Biochemist: The target is CD209 antigen-like protein E from Ovalentaria: LLCPTHWRYFKTKCYFVSTVKKNWTESRRACISEGADLVIINNHEEQSFVHGMLHKDQNAWIGLTDSLTEGVWMWVDKTPVTKSYWLPGQPNNYRGQDCGEMVQTDSGGKWNDDGCFSQQLWICEK

The starting minibinder is: MEYLKLKNLEAWVEGDKVKFRFRGEIYTSRILNAFIAADLYAGDATEEELEEIEKFVEFVRRLQ

Co-folded model of the target and the binder:
């Protein structure tokens, strides 16, 4: 099999959406325990696929944070963000919202910054 | 003033933030989230750097 049970194949990678919620750090550790990490999104095709894995009204952690240097958003592999899909006006980083999540809008999936201790579904890639 | 000085890592507190110097760069993290910054480096750290990252995590824990 190209991917483990409950993981979805897309363009040489496997993706998993959790069915339970955890904070950002616990979500990342759950991905690492499966030999993966939180999803990194570098292009529109990947954004569309990852968004499509979520049901309406489901948000999910992605591998995005500005915790290393406040105000500087990076992926979990320490690469900078290139193409971005932020909600209009985001990231605002108000009140220490230092972790990124996929959210649903009428026009598709977008990114939002949220407090890293919030409980969310998460998306792994390997 | 809270201060940590190691061979490869230096850290100090400014208000509700921790600043740290590592591999020649200065980073600024909120104290509540500083362990995330440490985790981002753990994946490619040398053995010596991992030991210092652990001391940094303990330094941050004491601030909370």
């Amino acid at each position: 099999l190209l991917c483990p049970t409950h993981w979805r194949y897309f363009k040489t990678k496997c993706y998993f959406v959790s069915t339970v919620k955890k904070n950002w750090t616990e979500s990342r550790r759950a991905c690492i325990s499966e030999g993966a990490d939180l999803v990194i999104i570098n292009n529109h095709e990947e954004q569309s696929f990852v968004h499509g894995m979520l049901h309406k009204d489901q948000n999910a952690w992605i591998g995005l944070t500005d915790s290393l240097t406040e105000g500087v958003w990076m992926w979990v592999d320490k690469t900078p963000v290139t193409k971005s899909y932020w909600l209009p006006g985001q990231p605002n980083n108000y009140r220490g919202q230092d972790c990124g999540e996929m959210v649903q809008t009428d026009s598709g999936g977008k990114w939002n910054d949220d407090g890293c201790f919030s409980q969310q579904l998460w998306i792994c890639e390997k | 003033m809270e201060y940590l000085k190691l061979k490869n890592l230096e850290a100090w507190v400014e208000g509700d933030k921790v600043k740290f110097r590592f591999r020649g760069e200065i980073y600024t993290s909120r104290i509540l989230n500083a362990f995330i910054a440490a985790d981002l480096y753990a994946g490619d750290a040398t053995e010596e750097e991992l030991e210092e990252i652990e001391k940094f995590v303990e330094f941050v824990r004491r601030l909370q």

Structural biologist: All the structures and binding effects here come from computation, not laboratory measurement.

Biochemist: Is the D39E/Y41L/G43D candidate worth pursuing for binding?

Structural biologist: Yes, it is predicted to bind far better than the start, and becomes the reference. In the binder's first helix, Asp39 only grazes the target's Arg28 and Arg29, and Gly43 has no steady partner. Now Glu39 forms a salt bridge with Arg29, and Asp43 with Arg28. Leu41 keeps the tyrosine's contact with target Leu68 but loses Lys78. Charge pairing plausibly helps, though the three mutations share the credit.

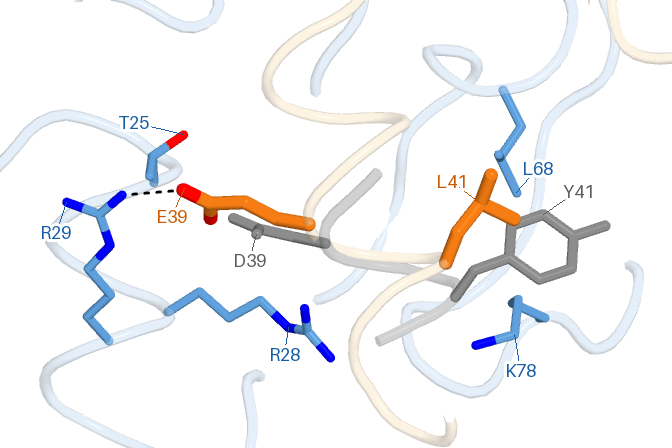
D39E and Y41L near target Arg28, Arg29 and Leu68, with old side chains gray, new ones orange and target residues blue. Each close-up shows one of several predicted models, with close polar atoms joined by dashes; the description keeps to bonds found in a majority of the models.

Biochemist: True or false: with I36T/L41F/D43G, the binder no longer binds as well as the reference.

Structural biologist: True, predicted binding is far worse, with no reliable placement on the target. In the reference, Ile36 of the first helix nestles against target Trp24, Ser67 and Cys116. Threonine is smaller and more polar, phenylalanine adds bulk beside target Leu68, and glycine cannot pair with Arg28. Any of these could matter.

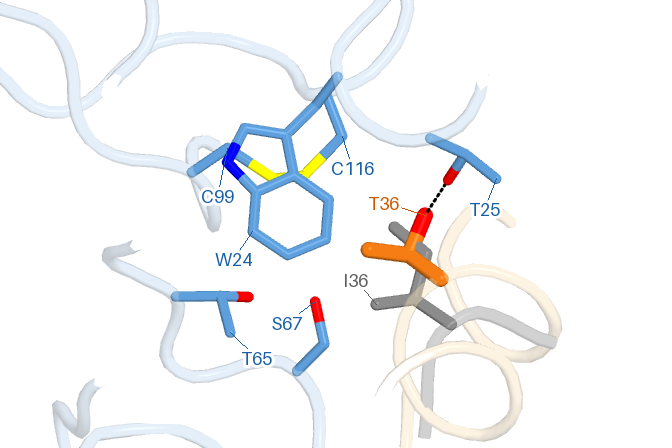
I36T beside target Trp24, Ser67 and Cys116.

Biochemist: Would K17P/S29A/I36E make a stronger or a weaker candidate?

Structural biologist: Much weaker, the prediction suggests. In the binder's third strand, Pro17 loses the lysine's contact with target Glu70. In the fourth, Ala29 lacks the serine hydroxyl that hydrogen-bonds to the backbone of target Ser67. Glu36 only skims the patch isoleucine occupies, where a charge is probably unwelcome, but the mutations cannot be separated.

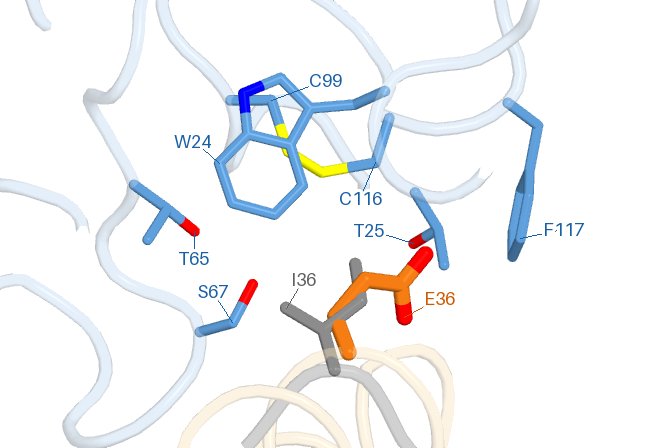
I36E near target Trp24, Ser67, Cys116 and Phe117.

Biochemist: Does L40M weaken or strengthen the association?

Structural biologist: Neither, as modelled, so Leu40 stays. Both side chains reach from the first helix to target Leu68 and Val76, and the backbone hydrogen bond to Lys78 persists. Methionine also touches target Thr65, without evident benefit.

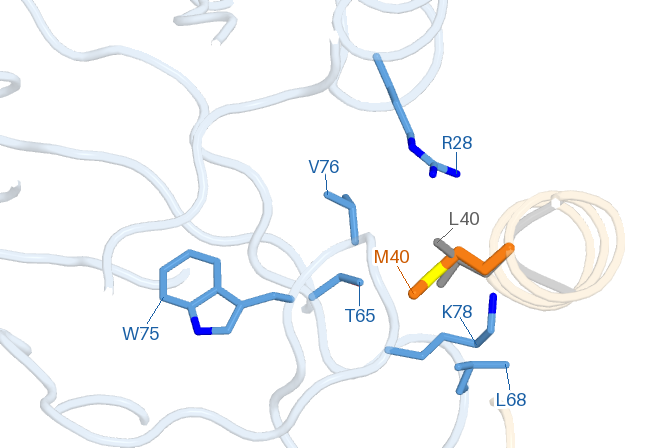
L40M among target Thr65, Leu68, Val76 and Lys78.

Biochemist: Is E39D/L40F worth pursuing?

Structural biologist: No, it is expected to bind far worse. Asp39 still pairs with target Arg29, and Phe40 keeps the leucine's partners while adding Thr65 and closer contact with Lys78. The contacts don't explain the drop, though a rigid ring may fit less comfortably than leucine or methionine.

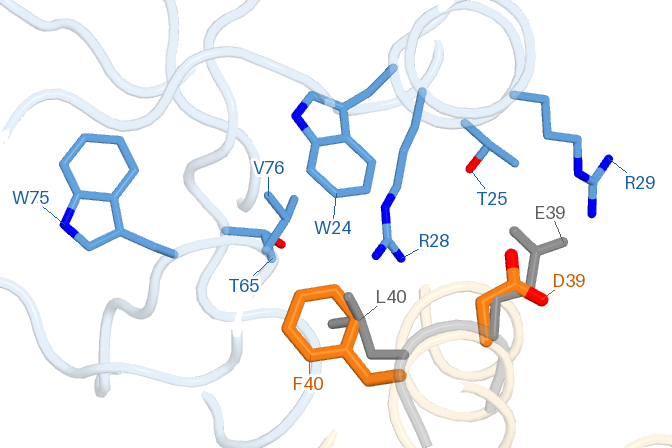
L40F and E39D near target Arg29, Thr65 and Val76.

Biochemist: True or false: with E52D/I53L, binding falls below the reference.

Structural biologist: False, predicted binding improves, and this becomes the reference. Both positions lie in the binder's second helix, without steady target contact before or after. Elsewhere, binder Ser29 gains a hydrogen bond to the backbone of target Leu68, and binder Phe35 settles against Thr25 and Phe117. The effect may be indirect, through how the binder's fold sits.

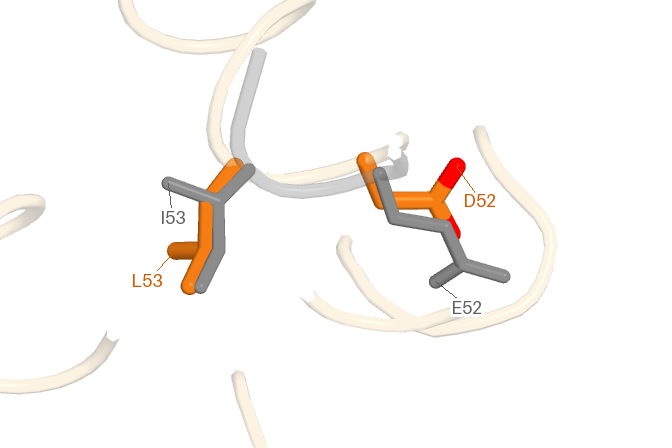
E52D and I53L, with no target residue close enough to show.

Biochemist: Would S29D/L41M/D43E be stronger or weaker?

Structural biologist: Far weaker in the prediction, which finds no dependable binding arrangement. Asp29 puts a charge where serine bonds to the backbone of target Ser67 and Leu68. The other mutations lengthen the side chains facing target Leu68 and Arg28. Aspartate seems the harshest change, but it isn't isolated.

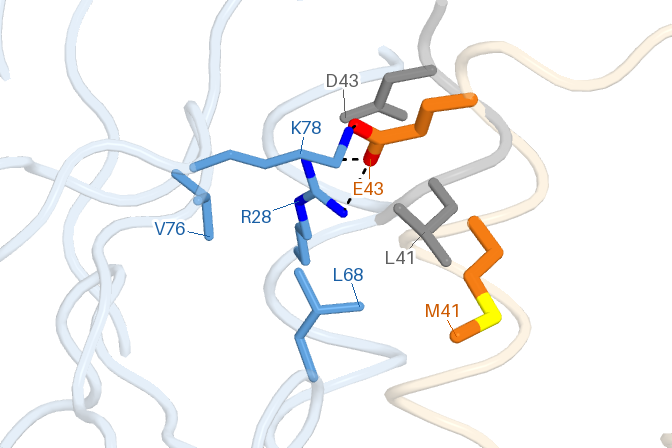
D43E and L41M near target Arg28, Leu68 and Lys78.

Biochemist: Does T28M weaken or strengthen the association?

Structural biologist: The prediction shows neither, so Thr28 stays. This fourth-strand residue hydrogen-bonds through its backbone to target Leu68, Thr69 and Glu70. Methionine keeps all of that, which probably explains the tolerance.

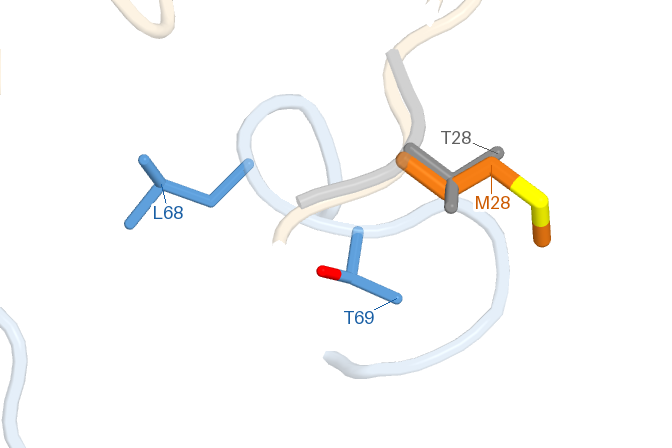
T28M alongside target Leu68 and Thr69.

Biochemist: Is Y27F worth pursuing?

Structural biologist: Not for binding, which is predicted to be about unchanged, so Tyr27 stays. Either ring rests on target Leu68 from the fourth strand, suggesting the hydroxyl is dispensable.

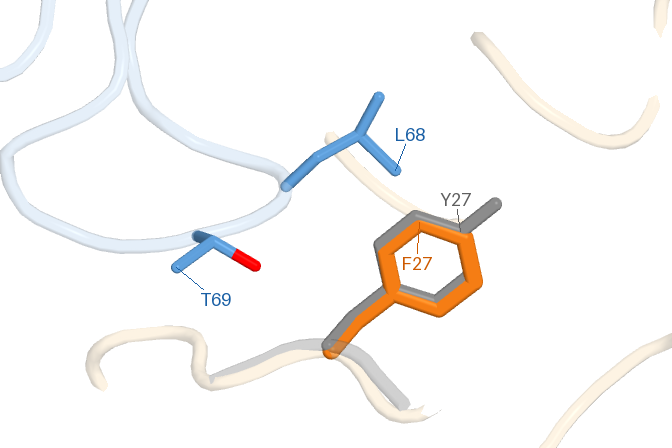
Y27F beside target Leu68 and Thr69.

Biochemist: True or false: with N33I, the binder no longer matches the reference.

Structural biologist: False, it is predicted to bind better, and becomes the reference. Asn33, in the loop before the first helix, touches and hydrogen-bonds to target Asp98. Isoleucine gives up that bond but lies against Ser67, Asp98, Cys116 and Phe117. Covering this partly nonpolar patch apparently outweighs losing both that bond and the one from binder Ser29 to target Leu68.

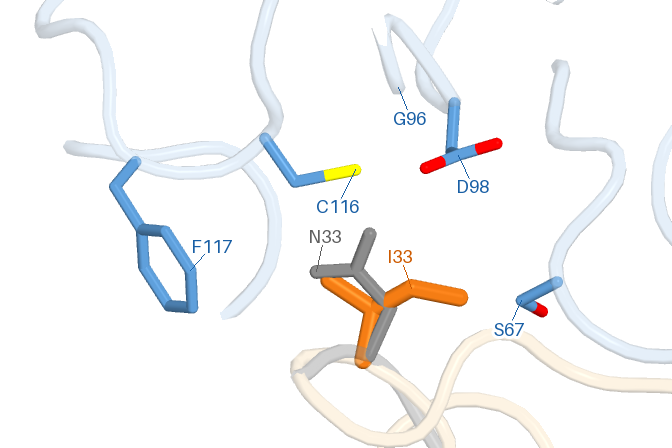
N33I among target Ser67, Asp98, Cys116 and Phe117.

Biochemist: Would E39D alone be stronger or weaker?

Structural biologist: Neither, it is computed to be about equivalent, and Glu39 stays. Both acids reach target Arg29. That points to Phe40 as the likelier problem in E39D/L40F, although the reference has since changed.

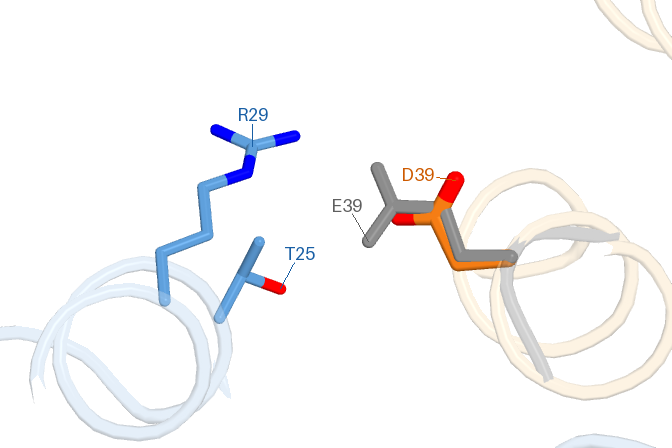
E39D near target Thr25 and Arg29.

Biochemist: Does L32V weaken or strengthen the association?

Structural biologist: Neither, by the prediction, so Leu32 stays. This loop leucine leans on target Phe117, while the shorter valine hardly reaches it. That contact seems to contribute little.

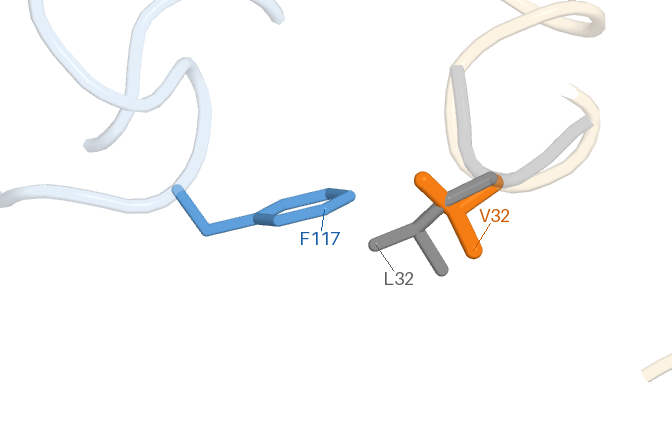
L32V next to target Phe117.

Biochemist: Is R30D/A37M/L40F worth pursuing?

Structural biologist: No, modelled binding is far worse and the placement becomes uncertain. Arg30, in the fourth strand, normally touches target Glu70 and Gly96 and forms a salt bridge with Asp98, so aspartate would face like charges. Met37 may crowd the first helix where alanine meets target Ser67 and Leu68, and Phe40 is already suspect. None can be blamed alone.

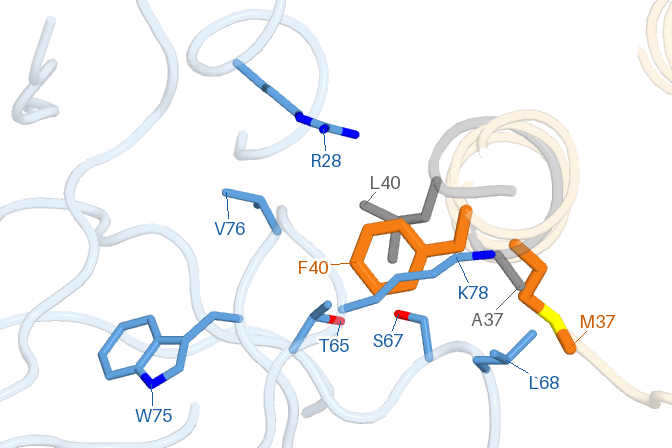
L40F and A37M near target Ser67, Leu68 and Val76.

Biochemist: True or false: with S29W/R30N, the binder falls short of the reference.

Structural biologist: True, it is predicted to bind far less well, with no convincing docked position. Tryptophan puts a large ring where serine bonds to target Ser67, and asparagine lacks the charge that pairs with Asp98. Either could unsettle the fourth strand's fit.

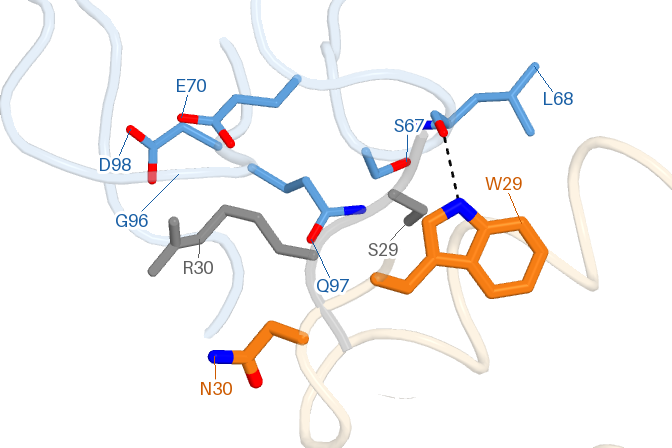
R30N and S29W near target Ser67, Glu70 and Asp98.

Biochemist: Would I26T be stronger or weaker?

Structural biologist: Neither, predicted binding is much the same, so Ile26 stays. Both residues merely brush target Thr69 from the fourth strand, so little seems at stake.

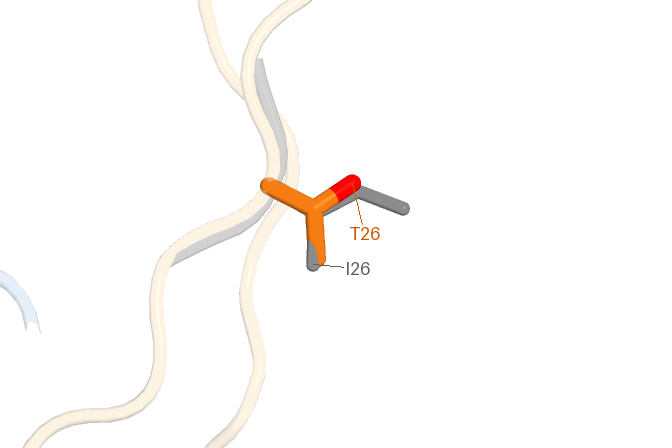
I26T, with no target residue near enough to show.

Biochemist: Does S29K weaken or strengthen the association?

Structural biologist: It weakens it greatly in the prediction, leaving no trustworthy arrangement. Here the loss of Ser29 is isolated. A long, charged lysine probably cannot fit where the small hydroxyl meets the backbone of target Ser67. That agrees with the poor showing of candidates carrying alanine, aspartate or tryptophan there.

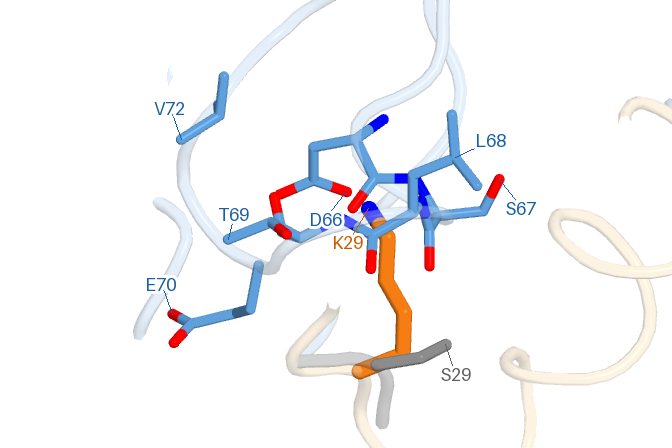
S29K laid onto the reference's pose, near target Ser67, Leu68 and Glu70.

Biochemist: Is Y27F/L41K worth pursuing?

Structural biologist: No, expected binding is far worse. Both positions still touch target Leu68, and binder Asp43 even gains a salt bridge with Lys78. Since Y27F alone was neutral in an earlier reference, Lys41 is the likelier cause, perhaps because it brings a charge against nonpolar Leu68.

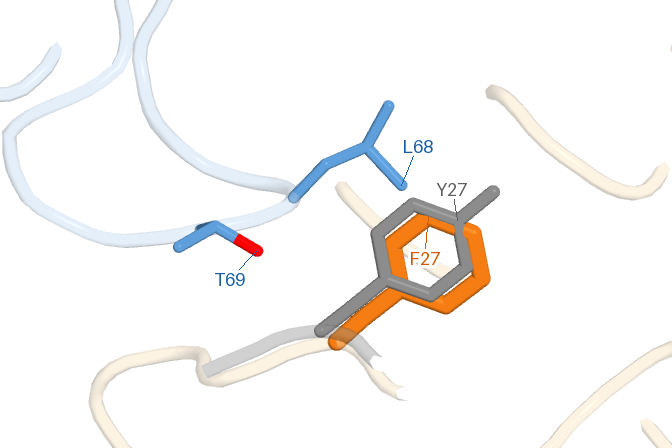
Y27F near target Leu68 and Thr69.

Biochemist: Which design comes out best?

Structural biologist: The one carrying N33I/D39E/Y41L/G43D/E52D/I53L, with a confidently modelled interface and far better predicted binding than the start: MEYLKLKNLEAWVEGDKVKFRFRGEIYTSRILIAFIAAELLADDATEEELEDLEKFVEFVRRLQ

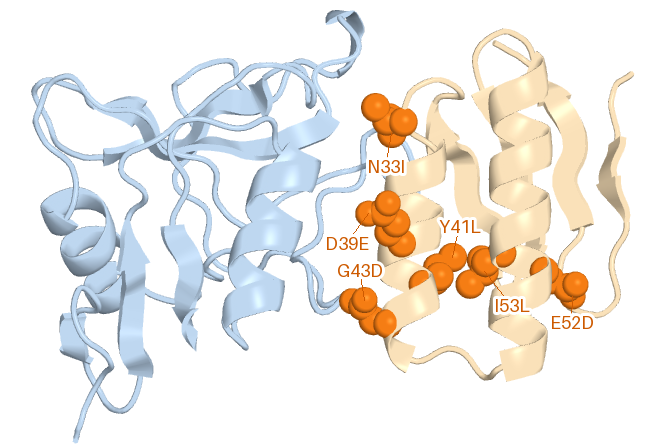
The final complex, with the target pale blue, the binder pale orange and side chains that differ from the start as orange spheres.

Biochemist: What does this target want from a binder?

Structural biologist: The predictions favor a strand lying along the target's Ser67 to Glu70 loop, with backbone bonds from binder position 28, a small serine at 29 and arginine at 30 facing target Asp98. They favor nonpolar side chains at binder 33 and 36, covering the patch around target Trp24, Cys116 and Phe117. Around target Leu68, they favor a ring at 27, alanine at 37, leucine or methionine at 40 and leucine at 41. Acids at binder 39 and 43 complement target Arg29 and Arg28. Positions 26 and 32 tolerate the smaller residues tried.

The clearest thing to avoid is replacing Ser29. On evidence from combined mutations, the predictions also disfavor losing Arg30, polar residues at 36, extra bulk at 37, phenylalanine at 40 and lysine at 41.